User: The target is a DNA-binding response regulator from Bacillaceae.

Target sequence: MLIRVMIADKDKRVIARIRYYLKDHKDIKIIVMCDNGNDLVYQYKKWKPDLIITEVDLPSMNGLEVMKQCYQLGDQIHFIFLAEDEKHALAALELDAIDFLVKPFRSFRLSKAIEKAKRVIASKRERYSFNNLPVKYNKGVYYIKKEEIYFIEKIGKKCVIYTDAEIVETRENIGELLPQLDDTFFLSHRSYIINLEKVTEISPYKETYIAYFDGVNRQAKISKLKINEVKERVSLFL

Starting nanobody, numbered sequentially along the chain: EVQLVESGGGVVQPGGSLRLSCVASRIDISGSAMAWYRQTPGNQRDWLATITTRGAAIYADSVKGRFTVSRDNAKNTVYLQMNSLRPEDTALYYCRDNFRSYWGQGTLVTVSS

In silico complex, binder last:
């Protein structure tokens, strides 16, 4: 698990020390370094880090005000604060800061704060992964809410994912996608994975069966070997 | 199933007050920062307030002094007390769990004479 970190301090020596202390953390990547609060807010919007390590006393906008502005922009972002004294420690913790470090601090103190942040971030990511299907698309990853998926169809060398909002193509195969889906999904045919909760009609067609979905003008196949299990499982959602 | 259910919306005259509630089921919100947003047709949702797990409240300038966010973790509930309501406060109001990134269904508030 890679944790993307931004660091902010007006003192470049503090930034260098943090980089040095974190050099052996293979799961940490420092993506941006800032020296003032306005830039920190700007870079946060652009990069969406997992963790911000920031001095409270920053030019233009102090670190506590930066944290308050990040709350305006969405999800809870995780902060570790640095300061010359403990004056703002209670206020920072009341804003849900992960930790508050008084300068000077040693490597083990920063490592302790980082491990606490790792635990919180891992818990949040596990919940996100449970609800979403990661799909490789060209050189990126697209996250699809599982509840929006009607079915997945293998066409040639790629899979096509039909959802409420869009149709997504990937070079990942059914064997790579199926394990990432929950029990509401079923391999109905060697070329189809269907969302059992979204099936609205099943009808015979030649040597197979067709599953229909409300809101999508496309259908999925169900093999003869799978039809009885599909019918049974669909009835559990009615 | 995880649900956030807002209630307390309705029609009120300018200058009036309403208290919105957001009740969570099947999750414990005590570990989450919780937020209130509102939305008018054709516009983005506007952030109004956030309450942290420790109870610190943060407000948008547009509602500061008029709205108060609070939480009762024993009841798994977040509140938005809205005072001195204005016609521009007319909107659909949403509760959000910022840790889980989960939205409620919304409750309508209409401020008109």
């Amino acid at each position: 698990m890679l944790i993307r970190v931004m660091i902010a301090d007006k003192d470049k020596r503090v930034i260098a020390r943090i980089r040095y202390y974190l050099k052996d953390h293979k799961d940490i990547k420092i993506i941006v370094m800032c020296d003032n609060g306005n830039d920190l807010v700007y870079q946060y919007k652009k990069w969406k880090p997992d963790l911000i390590i920031t001095e409270v006393d920053l030019p233009s906008m102090n670190g506590l005000e930066v944290m308050k502005q990040c709350y305006q922009l969405g999800d809870q972002i995780h902060f570790i604060f640095l300061a010359e004294d403990e004056k703002h420690a209670l206020a920072a913790l009341e804003l849900d800061a992960i930790d508050f470090l008084v300068k000077p601090f040693r490597s083990f103190r920063l490592s302790k704060a980082i491990e606490k942040a790792k635990r919180v971030i891992a818990s949040k990511r596990e919940r996100y992964s449970f609800n979403n299907l990661p799909v490789k698309y060209n050189k990126g990853v697209y996250y699809i809410k599982k509840e929006e998926i009607y079915f997945i169809e293998k066409i040639g060398k790629k899979c096509v994912i039909y959802t409420d909002a869009e149709i997504v193509e990937t070079r990942e195969n059914i064997g790579e996608l199926l394990p990432q889906l929950d029990d509401t999904f079923f391999l109905s045919h060697r070329s189809y994975i269907i969302n059992l909760e979204k099936v609205t009609e099943i009808s015979p067609y030649k040597e197979t069966y067709i599953a229909y979905f409300d809101g999508v003008n496309r259908q999925a196949k169900i093999s003869k070997l799978k039809i009885n299990e599909v019918k049974e499982r669909v009835s559990l959602f009615l | 199933e995880v649900q956030l259910v807002e209630s307390g919306g309705g029609v009120v005259q300018p200058g009036g007050s309403l208290r919105l509630s957001c009740v969570a089921s099947r999750i414990d919100i005590s570990g989450s920062a919780m937020a209130w947003y509102r939305q008018t047709p054709g516009n983005q949702r506007d952030w109004l307030a956030t309450i942290t797990t420790r109870g610190a409240a943060i407000y948008a300038d547009s509602v500061k002094g008029r709205f108060t966010v609070s939480r009762d973790n024993a009841k798994n509930t977040v509140y938005l007390q809205m005072n001195s309501l204005r016609p521009e406060d007319t909107a659909l109001y949403y509760c959000r769990d910022n840790f889980r990134s989960y939205w409620g269904q919304g409750t309508l508030v209409t401020v008109s004479s």

Advisor: All structures and outcomes here are computed predictions, with no experimental confirmation.

User: What's the likely effect of R96N in the first trial?

Advisor: Likely a loss in predicted binding. Arg96 in the binder's CDR3 forms a salt bridge with target Asp75. Asparagine is shorter and uncharged, so losing that pairing is the probable cause, although the variant has no reliable modelled position on the target. The starting design remains the current lead.

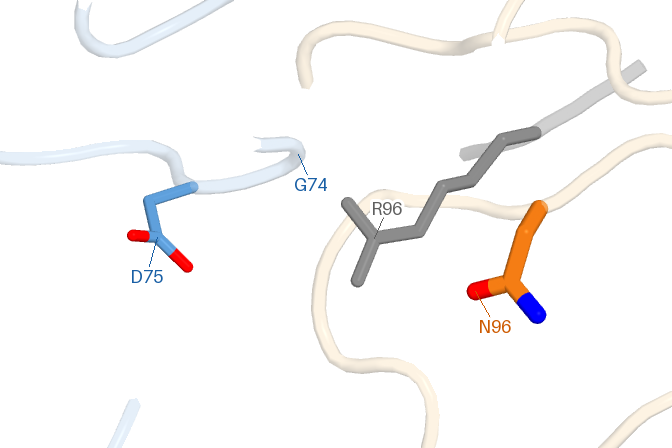
R96N beside target Gly74 and Asp75, with the old side chain gray, the new one orange and target residues blue. Here and below, any dashes link polar atoms that lie close in one sampled model; a bond that most other predictions lack is treated as absent in the text.

User: Is T52D with R54K a gain, a loss or neutral for binding?

Advisor: A predicted loss. In CDR2, Thr52 rests against target Tyr71, Leu95 and Asp96 and hydrogen-bonds to the backbone of Glu94, a residue that binder Arg54 also touches. The variant cannot be placed with confidence. Aspartate may be repelled by this acidic patch, but the replacements are not separated here.

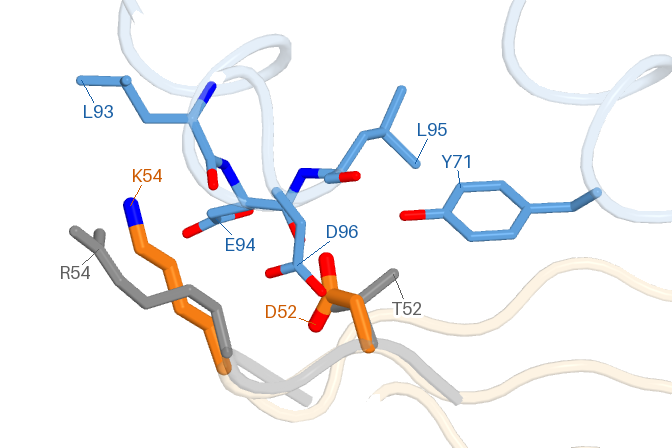
T52D and R54K laid onto the earlier pose, near target Tyr71, Glu94, Leu95 and Asp96.

User: With A33S and T53D, does the binder still hold on as well as before?

Advisor: No, it is predicted to hold less well. The backbone of CDR1's Ala33 hydrogen-bonds to target Gln76, while CDR2's Thr53 bonds to target Asp96 through both backbone and side chain. The new contacts are uncertain. Facing Asp96 with another negative charge plausibly hurts, though the serine could contribute.

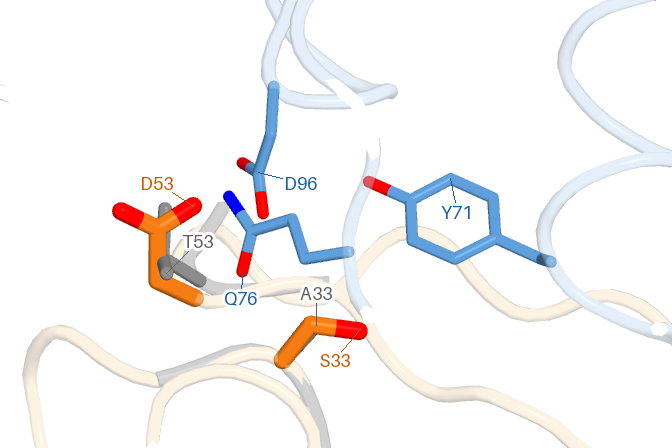
A33S and T53D laid onto the earlier pose, with target Tyr71, Gln76 and Asp96.

User: What is D28I likely to do?

Advisor: No real change in binding is expected. Neither aspartate nor isoleucine at this CDR1 position keeps a steady contact with the target, which may be why such different chemistry is tolerated. The replacement is not kept.

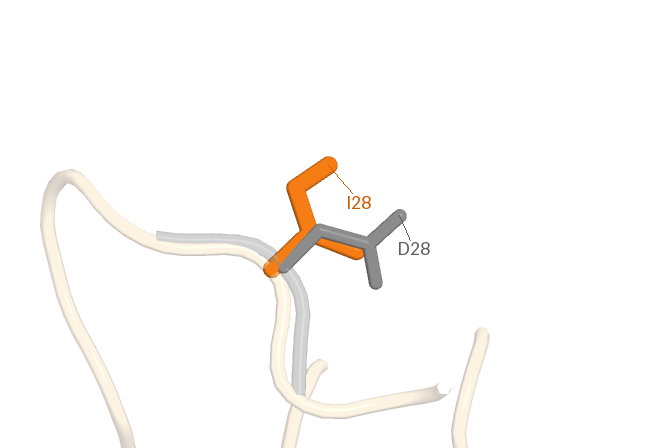
D28I with the old binder laid onto the new pose, and no target residue near enough to draw.

User: How would you label A56H with N98A: gain, loss or neutral?

Advisor: Loss, by prediction. Ala56 in CDR2 lies against target Glu94, and Asn98 in CDR3 hydrogen-bonds to the backbone of target Gly74. No dependable arrangement emerges for the variant. Histidine may crowd its site, alanine cannot make a side-chain hydrogen bond, and either could matter.

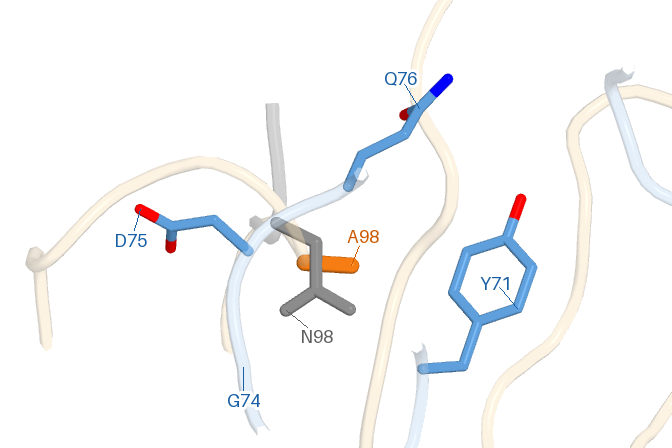
N98A laid onto the earlier pose, near target Tyr71, Gly74, Asp75 and Gln76.

User: Does a variant with A33V and T52K keep its hold on the target?

Advisor: It is expected to hold less well. These replacements alter binder Ala33, beside target Gln76, and binder Thr52, nestled among target Tyr71, Leu95 and Asp96. Larger side chains may not fit there, but the modelled complex is too uncertain to confirm that.

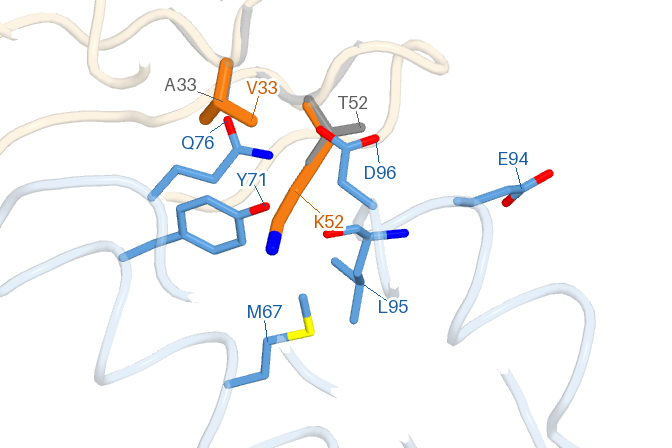
A33V and T52K laid onto the earlier pose, with target Tyr71, Gln76, Leu95 and Asp96.

User: What's the likely effect of R54S?

Advisor: A predicted loss in binding. Binder Arg54 leans on target Glu94, and with serine the binder finds no convincing placement. Arginine's long, positive side chain may suit this acidic surface, although no salt bridge is seen. The current lead is still the starting design.

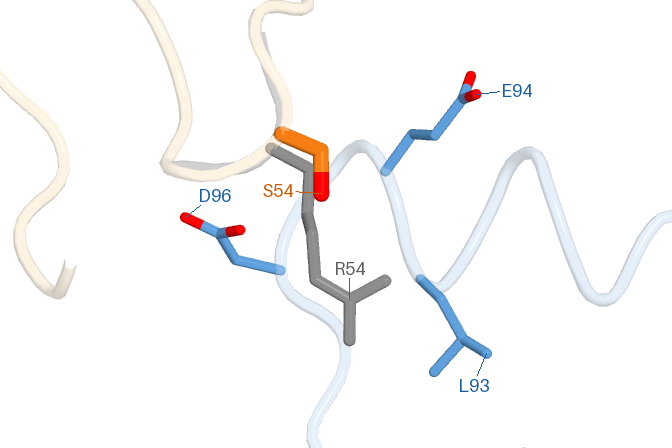
R54S beside target Leu93, Glu94 and Asp96.

User: Label F99E as gain, loss or neutral for binding.

Advisor: Neutral, as predicted by the model. Phe99 in CDR3 lies against target Lys124, whereas glutamate contacts target Arg127 and forms a salt bridge with it. The new pairing may only offset the lost aromatic packing, and the replacement is not kept.

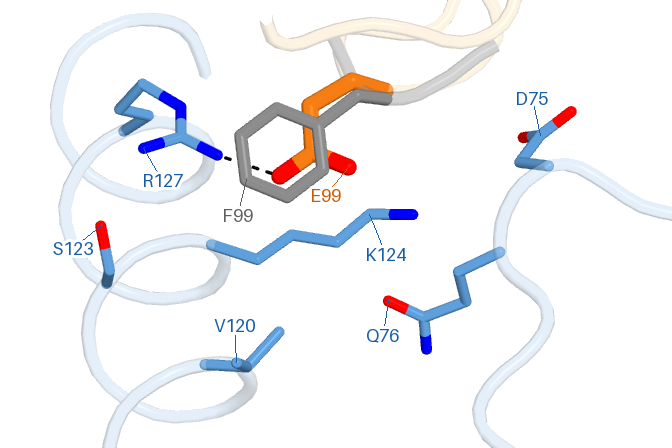
F99E with target Val120, Ser123, Lys124 and Arg127.

User: Does F99Q hold on as well as the current lead?

Advisor: Yes, about as well in the prediction. Glutamine only grazes target Gln76 and Lys124, so the phenylalanine's contact with Lys124 seems to contribute little in this design. The current lead keeps Phe99.

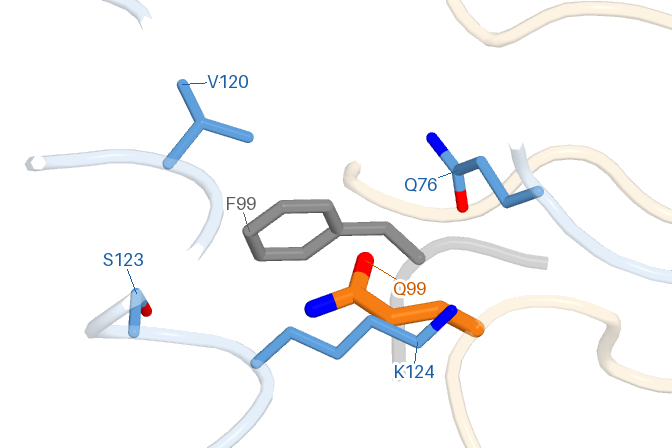
F99Q with target Gln76, Val120, Ser123 and Lys124.

User: What should I expect from R100Y?

Advisor: A large predicted gain in binding. Arg100 in CDR3 sits against target Arg127, bringing like charges together. Tyrosine keeps the contact, presumably removing the repulsion while offering a flat ring that suits arginine. Binder Phe99 also gains packing with target His78 and Val120. This variant becomes the current lead.

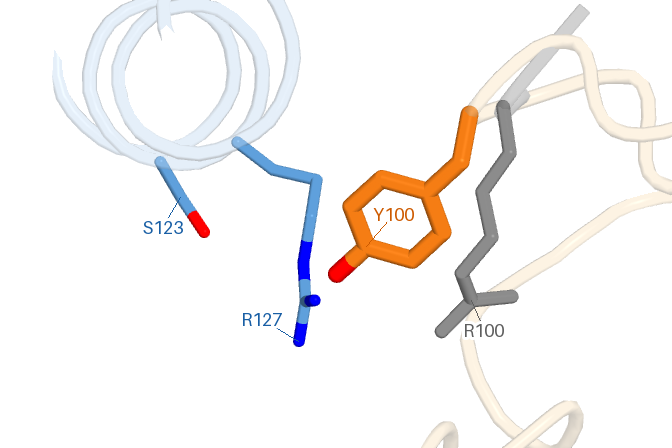
R100Y beside target Ser123 and Arg127.

User: On that lead, is N98R a gain, a loss or neutral?

Advisor: A predicted loss, so it is dropped. In the current lead, Asn98 only brushes target Tyr71, Gly74, Asp75 and Gln76. Arginine hydrogen-bonds to the backbones of Tyr71 and Gly74, rests on Tyr71, forms a salt bridge with Asp75 and bonds through its own backbone to target Lys124. Binder Phe99, however, loses contact with target His78. That may be a cost of fitting arginine in, but the contacts do not clearly explain the result.

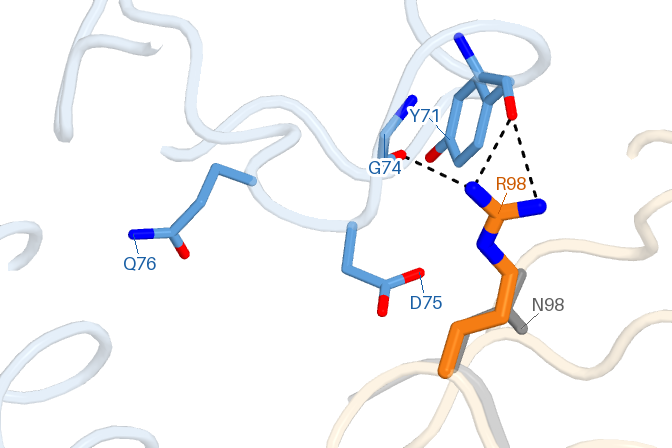
N98R among target Tyr71, Gly74, Asp75 and Gln76.

User: With A56V and N98S, does the binder hold on as well as before?

Advisor: Yes, and it is predicted to hold far better. Binder Val56 touches target Glu94, as alanine does. Binder Ser98 trades asparagine's glancing contacts for hydrogen bonds to the backbone of target Gln76, from both its hydroxyl and its own backbone. A small polar residue may let the loops meet closely, but valine could share the credit. Both replacements join R100Y in the current lead.

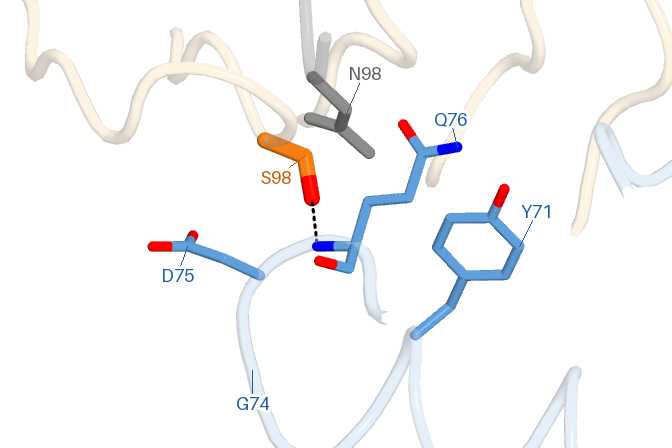
N98S among target Tyr71, Gly74, Asp75 and Gln76.

User: What's the likely effect of T53V?

Advisor: A loss in binding is expected. Valine resembles threonine in shape and retains the packing and backbone hydrogen bond with target Asp96, but loses the hydroxyl's bond. Binder Arg54 gains a backbone bond to Asp96, while binder Ala33 loses contact with target Tyr71. The hydroxyl appears to matter, and Thr53 stays.

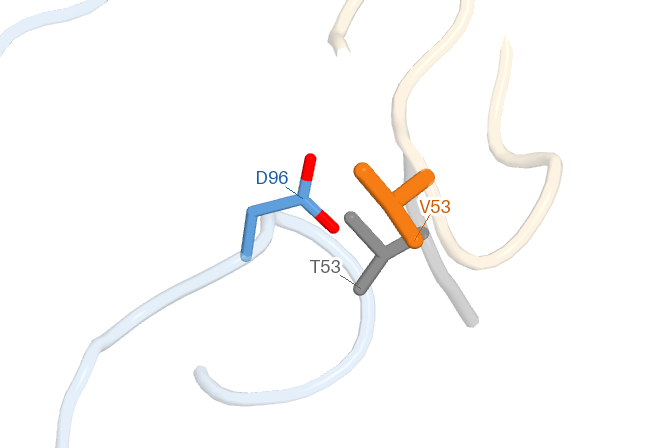
T53V beside target Asp96.

User: Gain, loss or neutral for Y100L with Y102K?

Advisor: A large predicted loss. Leucine still touches target Arg127, as binder Tyr100 does. In CDR3, Tyr102 hydrogen-bonds to target Arg127 and Asn131 and lies against Asn131; lysine exchanges all this for a salt bridge with target Glu147. That looks like a poor trade, though losing the ring at position 100 may also hurt. Neither replacement is kept.

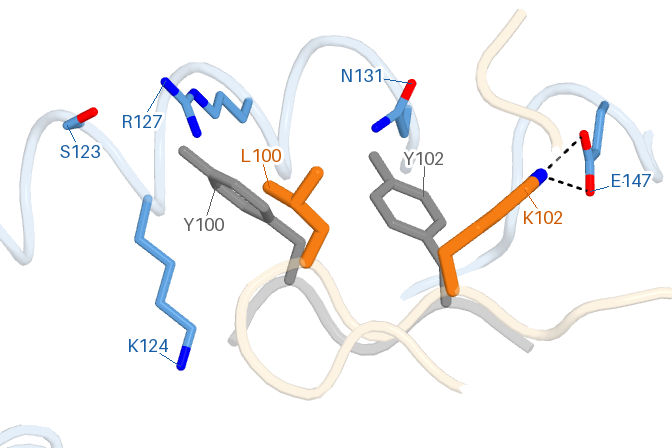
Y100L and Y102K with target Arg127, Asn131 and Glu147.

User: Which design is best overall, and what does this target want from a binder?

Advisor: The best carries A56V, N98S and R100Y. It is predicted to bind far better than the start, with a confidently modelled interface.

Final sequence: EVQLVESGGGVVQPGGSLRLSCVASRIDISGSAMAWYRQTPGNQRDWLATITTRGVAIYADSVKGRFTVSRDNAKNTVYLQMNSLRPEDTALYYCRDSFYSYWGQGTLVTVSS

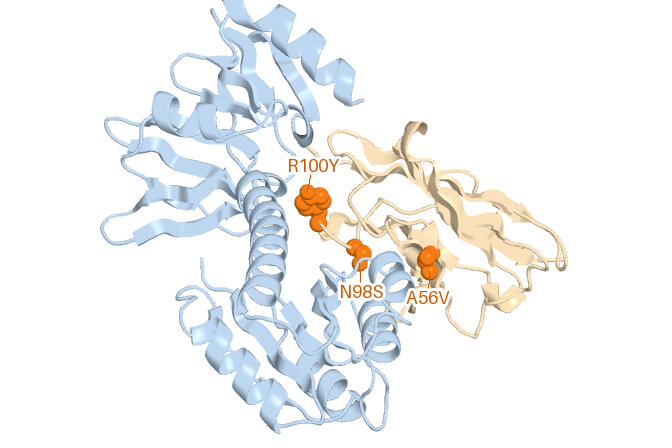
The final complex, with the target pale blue, the binder pale orange and the side chains changed by A56V, N98S and R100Y as orange spheres.

In CDR2, the predictions favor compact, hydroxyl-bearing Thr52 and Thr53 against the target stretch from Glu94 to Asp96, with Arg54 and a small nonpolar residue at 56 beside Glu94. Binder Trp47, Thr50 and Ile58 pack around target Tyr71 and Gln72, though no trial varies them.

In CDR3, they favor positive Arg96 opposite target Asp75, small polar Ser98 along the backbone of target Gln76 (tried only with Val56), and tyrosines at 100 and 102 around target Arg127 and Asn131. Binder positions 28 and 99 tolerate the replacements tried, at least in the starting design.

The predictions argue against a positive charge at binder position 100, arginine at 98 and losing the hydroxyl at 53, and more tentatively against charged residues at 52 or 53. A new salt bridge alone is no reason to expect a gain, because it may come at the expense of existing packing and hydrogen bonds.